# Designing a minibinder against an EsaB/YukD family protein

The target was an EsaB/YukD family protein from Lachnospiraceae.

Target sequence: MILVDIYIPSVDKNYDFQVNENISVDNLTMEISEMIGNETKSGKIRETEDFMLCSLDQNKVLKKYNTLKDCGIKNGSRLMLV

Starting binder sequence: MSEEVERLKRLIRELYEDLMRGEPAEREEARRKRGIIRGVQEAEGFSEEEEVEILRLLKALQTAIARAAR

Co-folded model of the target and the binder:
């Protein structure tokens, strides 16, 4: 389990997520998207395939089929959902 | 390779600019963003500099989308 910080520009907030580093980027993106959809109840939040996850530490977009560990994501990593 | 990166940058910039002018409608906006996401995910061989630029453009685009939704 690792703790990551996720900035979400669409709601302009940071969230802490505790996740298994062996989860795929795709699956984490889905979890974040579901969390945001539940909290806002707005029709403006797009569904899971409308986003991708980026590393602010590495300045790159993460490939969706890689695991967080494969991408070098660790405790305290800073991510962004776009 | 660099042609694909330039195409993706153009698609991102064009959607951003259209959003700044109050266009397009939400369905078209979502469709164009999904096309950009697919292109970025399928692309191979981005240099470090290309990835940094793509990330900056994507952040700006998402901020514009959020503002337009208000």
């Amino acid at each position: 389990m690792i703790l990551v910080d996720i900035y979400i520009p669409s709601v302009d907030k940071n969230y802490d997520f505790q996740v298994n580093e062996n989860i795929s980027v795709d699956n984490l993106t889905m979890e974040i998207s579901e969390m945001i959809g539940n909290e806002t109840k707005s029709g403006k939040i797009r569904e899971t395939e409308d986003f991708m996850l980026c590393s602010l530490d590495q300045n790159k977009v993460l490939k969706k089929y890689n695991t967080l560990k494969d991408c070098g994501i660790k405790n305290g990593s800073r991510l962004m959902l776009v | 390779m660099s042609e694909e990166v330039e195409r993706l940058k153009r698609l991102i910039r064009e959607l951003y600019e259209d959003l700044m002018r109050g266009e397009p409608a939400e369905r078209e906006e979502a469709r164009r963003k999904r096309g950009i996401i697919r292109g970025v995910q399928e692309a191979e061989g981005f240099s470090e500099e290309e990835e940094v630029e793509i990330l900056r453009l994507l952040k700006a685009l998402q901020t514009a989308i959020a503002r337009a939704a208000r």

All structures and binding effects described here were computed, and none was tested by experiment.

## The target's strands and the loop at K63

Round 1 swapped L55→M in the binder's third helix and was predicted to boost binding. Leucine had rested against the target's C54 and N59, and methionine kept both while reaching K60, perhaps through its longer, more flexible side chain. Binder E51 also gained a hydrogen bond to the backbone of target V61, although binder E26 lost its salt bridge to target K44. This design became the baseline.

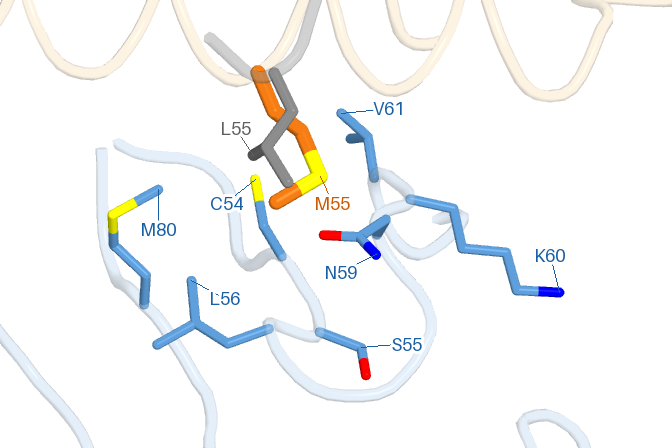
L55→M beside target C54, N59 and K60, with the old side chain gray, the new one orange and target residues blue. Dashes in these pictures mark polar contacts in a single prediction; the description keeps to bonds found in a majority of the models.

Round 2 combined Q41→D and K59→V, and predicted binding was much weaker. In the binder's second helix, Q41 had hydrogen-bonded to the backbone of target L62 and K64, and through its own backbone to K63. The shorter aspartate merely touched K64. In the third helix, valine retained target M80 but lost P9. The missing hydrogen bonds were a plausible cause, though the swaps were not separated, and the baseline stood.

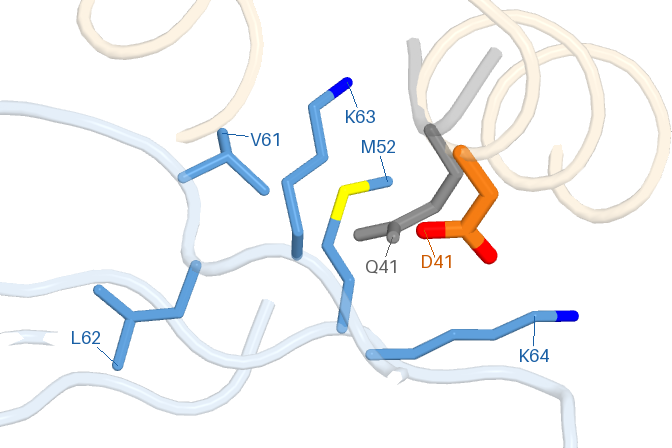
Q41→D near target L62, K63 and K64.

Round 3, E29→K with L58→E, was far inferior by the score. No reliable bound structure emerged, so only the old contacts offered clues. Binder E29 had paired with target R46, which a lysine would tend to repel. Binder L58 had covered target M52 and V82, a nonpolar patch where burying a charge would be costly. Neither swap was kept.

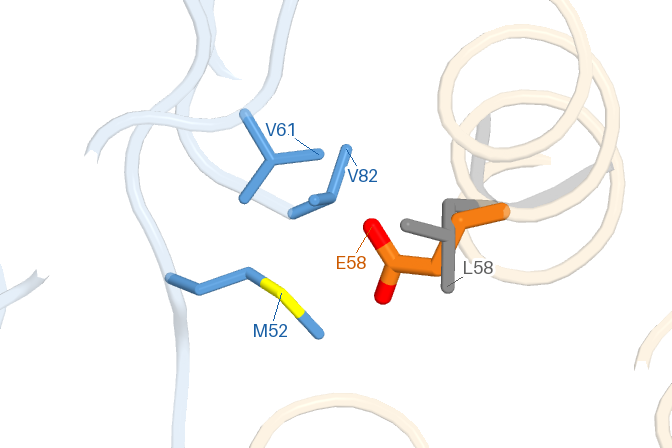
L58→E near target M52 and V82, with the variant overlaid on the earlier pose.

Round 4 made Q41→L alone and was expected to reduce affinity sharply. The binder could not be placed with confidence, and the swap was dropped. Leucine lacks the amide with which glutamine had gripped the backbone of target L62 and K64. Together with the aspartate result, this suggested that the position needed both reach and a hydrogen bond donor.

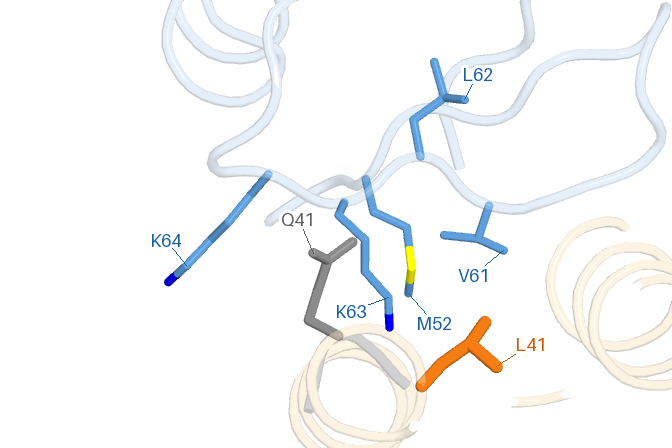
Q41→L near target L62, K63 and K64, superimposed on the earlier pose.

## The binder's third helix

Round 5 paired A25→N with M55→I and was predicted to be helpful. Binder position 25, in a loop, made no lasting target contact before or after. Isoleucine preserved methionine's contacts with target C54, N59 and K60 and added V61. Its branched shape may have fitted these strands more snugly, although an indirect effect of N25 remained possible. Both swaps entered the baseline.

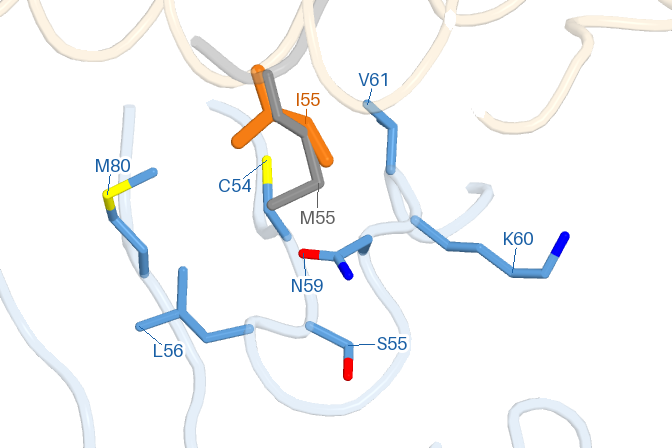
M55→I among target C54, N59, K60 and V61.

Round 6 introduced V52→I and Q62→E, which together were expected to enhance affinity. Binder position 52 leaned on target N59 with either side chain. Q62 had touched only target V82, whereas glutamate also met P9, S10 and F51 and formed a salt bridge with R46. That wider, charge-matched contact was the likelier source of the gain, even though binder K33 now lay close to the similarly charged R46. Both swaps were carried forward.

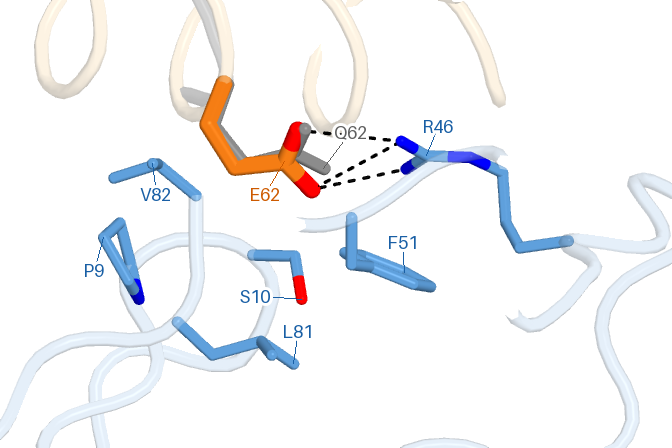
Q62→E with target P9, S10, R46, F51 and V82.

Round 7, L58→F with K59→E, was predicted to diminish binding greatly. Each new residue kept its predecessor's target partners, M52 and V82 for position 58, and P9 and M80 for position 59. Binder E62, however, lost target R46 and F51. A bulky ring one helical turn away might have disturbed it, but this pair alone could not assign the blame. The baseline was retained.

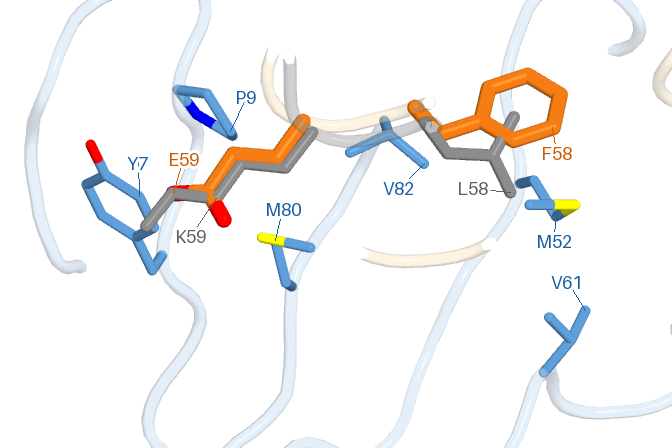
L58→F and K59→E facing target P9, M52, M80 and V82.

In round 8, A43→V with L58→F was inferior by the score. Binder position 43, in a loop, kept its hydrogen bond to target K63, which used the binder's backbone. Phenylalanine again lay on target M52 and V82, while binder E26 and E29 lost hold of target K44. Two setbacks sharing F58 suggested that the patch suited leucine's smaller shape. Both swaps were discarded.

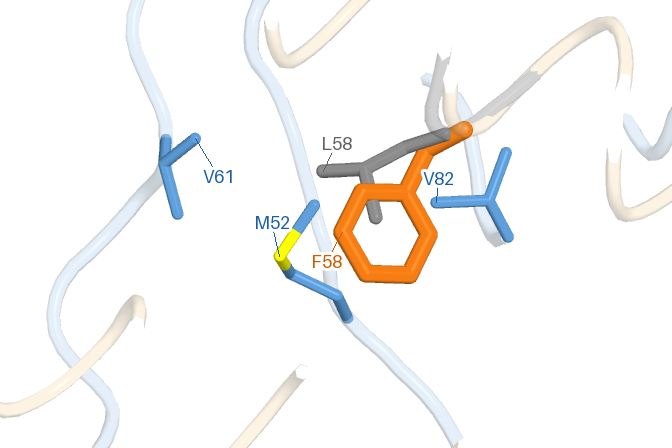
L58→F against target M52, V61 and V82.

## The charged surface from K44 to D50

Round 9 swapped E29→T and K33→H in the second helix, and predicted binding was weaker. Threonine gave up the salt bridge that E29 had by then formed with target K44. Histidine rested on target R46 but lost lysine's hydrogen bond to the backbone of target D50. Any relief of repulsion between K33 and R46 apparently failed to repay these losses, and the baseline held.

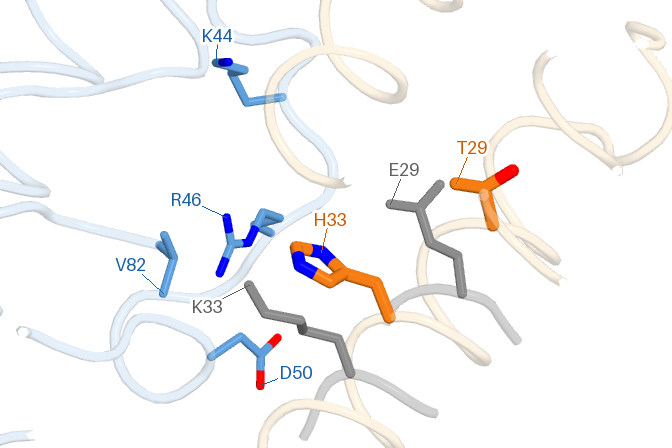
E29→T and K33→H near target K44, R46 and D50.

Round 10 combined E26→Y, K33→N, R34→Q and A43→L and was predicted to be very harmful. The model found no dependable pose. In the baseline, binder E26 had touched target K44, A43 had bonded to K63, and K33 and R34 had held D50 by a hydrogen bond and a salt bridge. Removing three charges may have undone this polar network, but no single swap could be blamed. All were rejected.

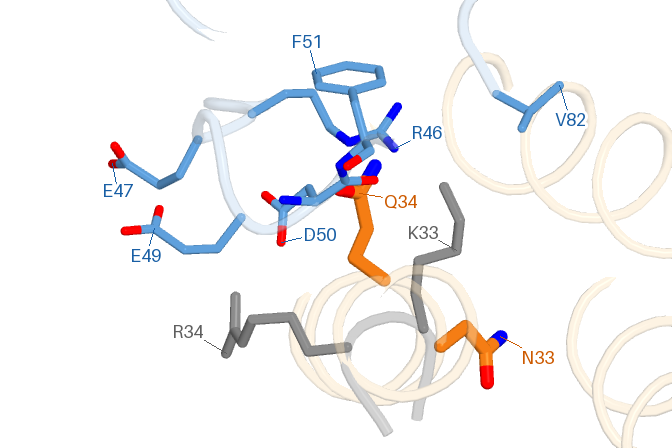
K33→N and R34→Q near target R46, E49 and D50, with the variant overlaid on the earlier pose.

Round 11, I37→L with E62→Q, was predicted to be harmless but no improvement. Leucine, an isomer of isoleucine, covered the same target residues, D50, F51 and M52. Glutamine lost target R46 and F51 but kept P9, S10 and V82 and hydrogen-bonded to E49, which also paired with binder K33. These new polar contacts may have compensated for the lost salt bridge. The baseline stayed unchanged.

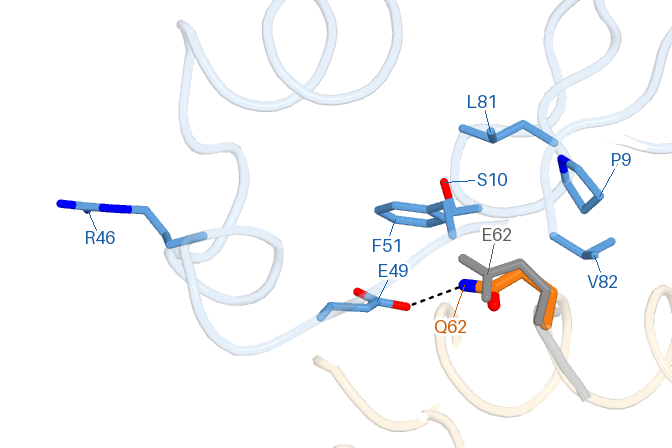
E62→Q with target P9, S10, R46, E49 and V82.

Round 12 made K33→Y alone and was expected to reduce affinity greatly. Lysine's bond to the backbone of target D50 vanished, and tyrosine found no stable partner. The binder shifted, breaking the salt bridges from its E29 to target K44 and its R34 to target D50. Lysine therefore seemed to help position the helix, and it was retained.

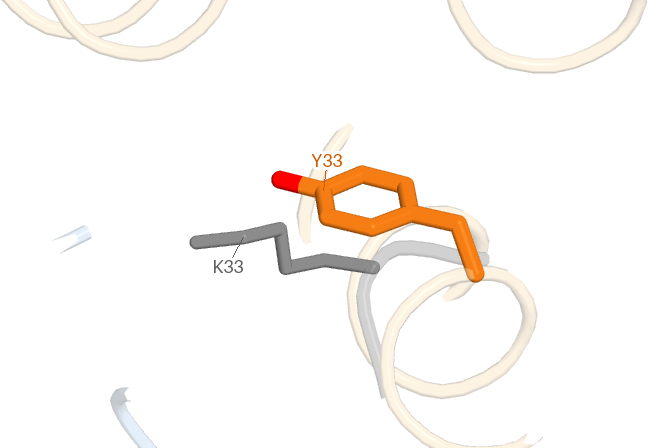
K33→Y, with the old binder overlaid on the new pose and no target residue near enough to draw.

## Along both contact helices

Round 13, I55→L with E62→P, was far inferior by the score. Leucine kept target C54, N59 and K60 but lost V61. Proline touched only target P9, surrendering glutamate's contacts with S10, R46, F51 and V82. Because proline also disrupts helical hydrogen bonding, it was the stronger suspect. Neither swap survived.

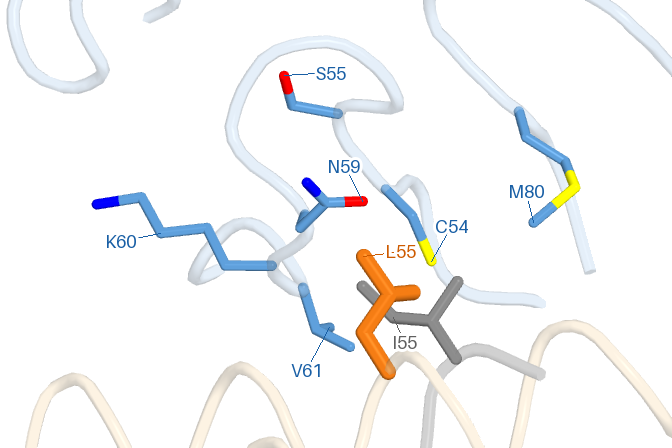
I55→L beside target C54, N59, K60 and V61.

Round 14 tried K59→E alone, and predicted binding was essentially unchanged. Both side chains lay against target P9 and M80, probably through their nonpolar stems, so the charge at the tip seemed to matter little. This pointed to L58→F, alone or in combination, as the trouble in round 7. The baseline kept K59.

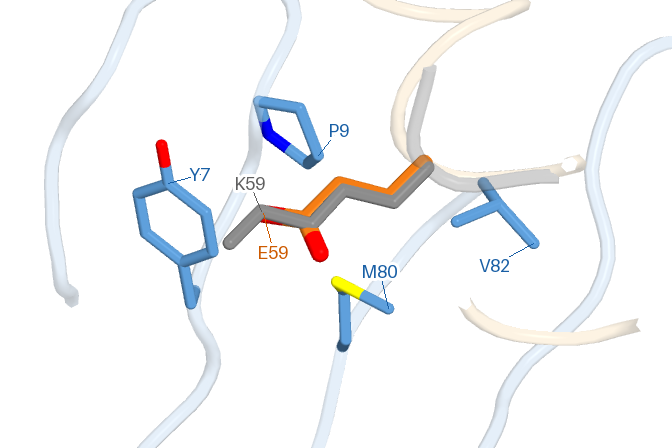
K59→E beside target P9 and M80.

Round 15 brought together E26→D, A30→G, A43→K and A69→G and was superior by the score. At binder position 26, aspartate added a salt bridge to the existing contact with target K44. Position 30 still only grazed target D50, and position 43 kept its backbone bond to target K63. G69 merely brushed target S42 and K44, where alanine had rested on K44. The new charge pair was a plausible contributor, but was never isolated. All four swaps joined the baseline.

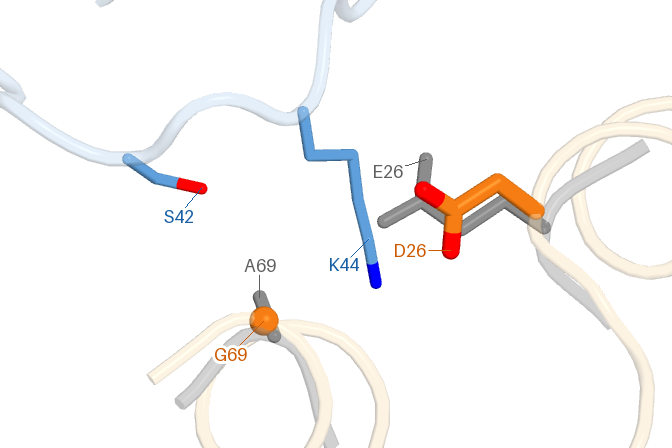
E26→D and A69→G near target S42 and K44.

Round 16, K33→M, was predicted to diminish binding severely. Methionine resembles lysine in shape but has no amino group to bond with the backbone of target D50, and it made no lasting contact. The binder moved, and its D26 and E29 both lost their salt bridges to target K44. As with tyrosine, losing the amino group appeared to unseat the helix, so K33 stayed.

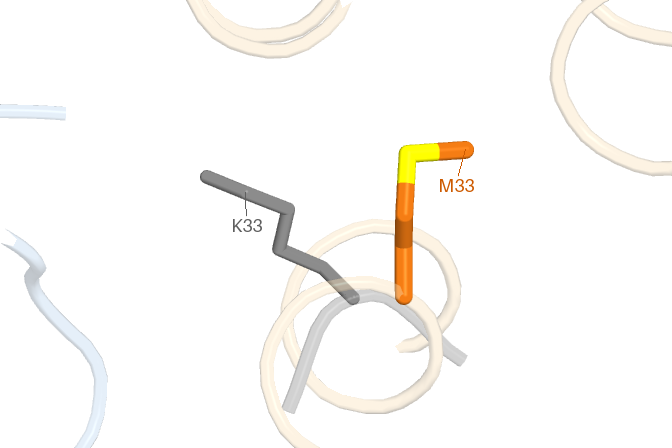
K33→M, with the old binder superimposed on the new pose and no target residue within drawing range.

Round 17 swapped E62→M, and predicted binding was far weaker. Methionine touched target P9 and V82 but lost S10, F51 and the salt bridge to R46. Glutamate and glutamine could each make a polar bond here, whereas methionine and proline did not, suggesting that packing alone was insufficient. The swap was dropped.

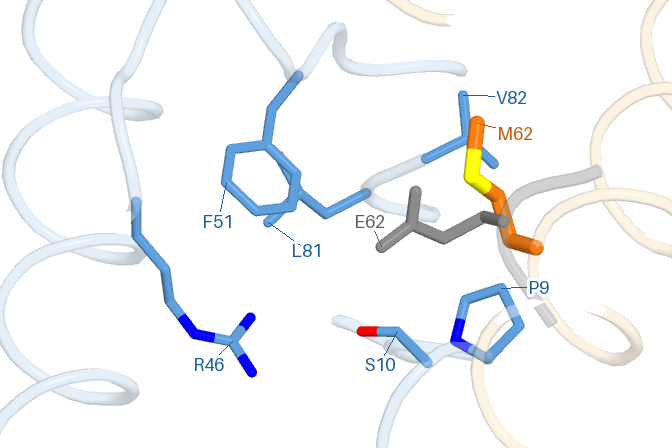
E62→M with target P9, S10, R46, F51 and V82.

Round 18, K43→V with K59→E, left predicted affinity about level. Valine preserved the binder's backbone bond to target K63, and glutamate still lay on target P9 and M80. Neither contact appeared to require lysine's charge. The baseline was not replaced.

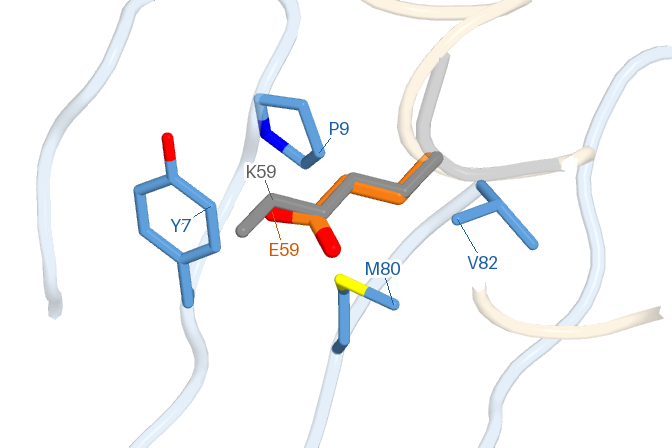
K59→E against target P9 and M80.

## What the target favors

The best design was the one from round 15, which was far superior to the start by the score and had a confidently modeled interface. It carried A25→N, E26→D, A30→G, A43→K, V52→I, L55→I, Q62→E and A69→G.

Final binder sequence: MSEEVERLKRLIRELYEDLMRGEPNDREEGRRKRGIIRGVQEKEGFSEEEEIEIIRLLKALETAIARAGR

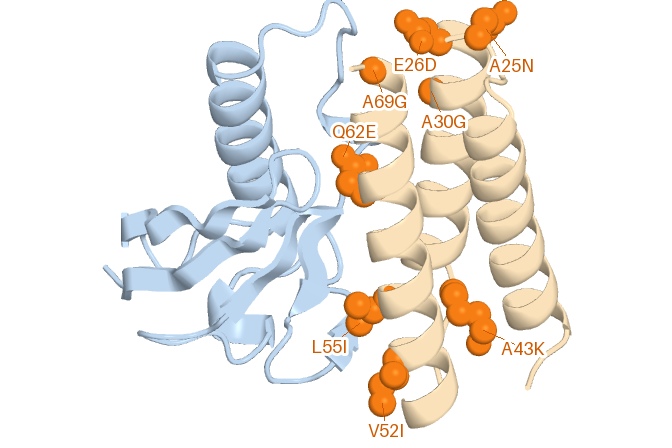
The whole final complex, with the target pale blue, the binder pale orange and side chains that differ from the start as orange spheres.

The predictions favored an aliphatic center, with binder I37, V40 and L58 around target M52, and I55 on the strands at target C54, N59 and K60. Around it they favored polar anchors: binder K33 and Q41 bonding to the target backbone at D50 and at L62 and K64, and R34 pairing with target D50. The preferred designs also placed acidic residues at binder positions 26 and 29, facing target K44, and glutamate at 62, facing target R46. Glutamine at 62 was tolerated alongside L37, and positions 43 and 59 accepted some variety.

The predictions argued against replacing binder K33 or Q41, and against a nonpolar residue at 62. On the evidence of combined swaps, they also disfavored an aromatic ring or a charge at 58, and the removal of charges from the second helix.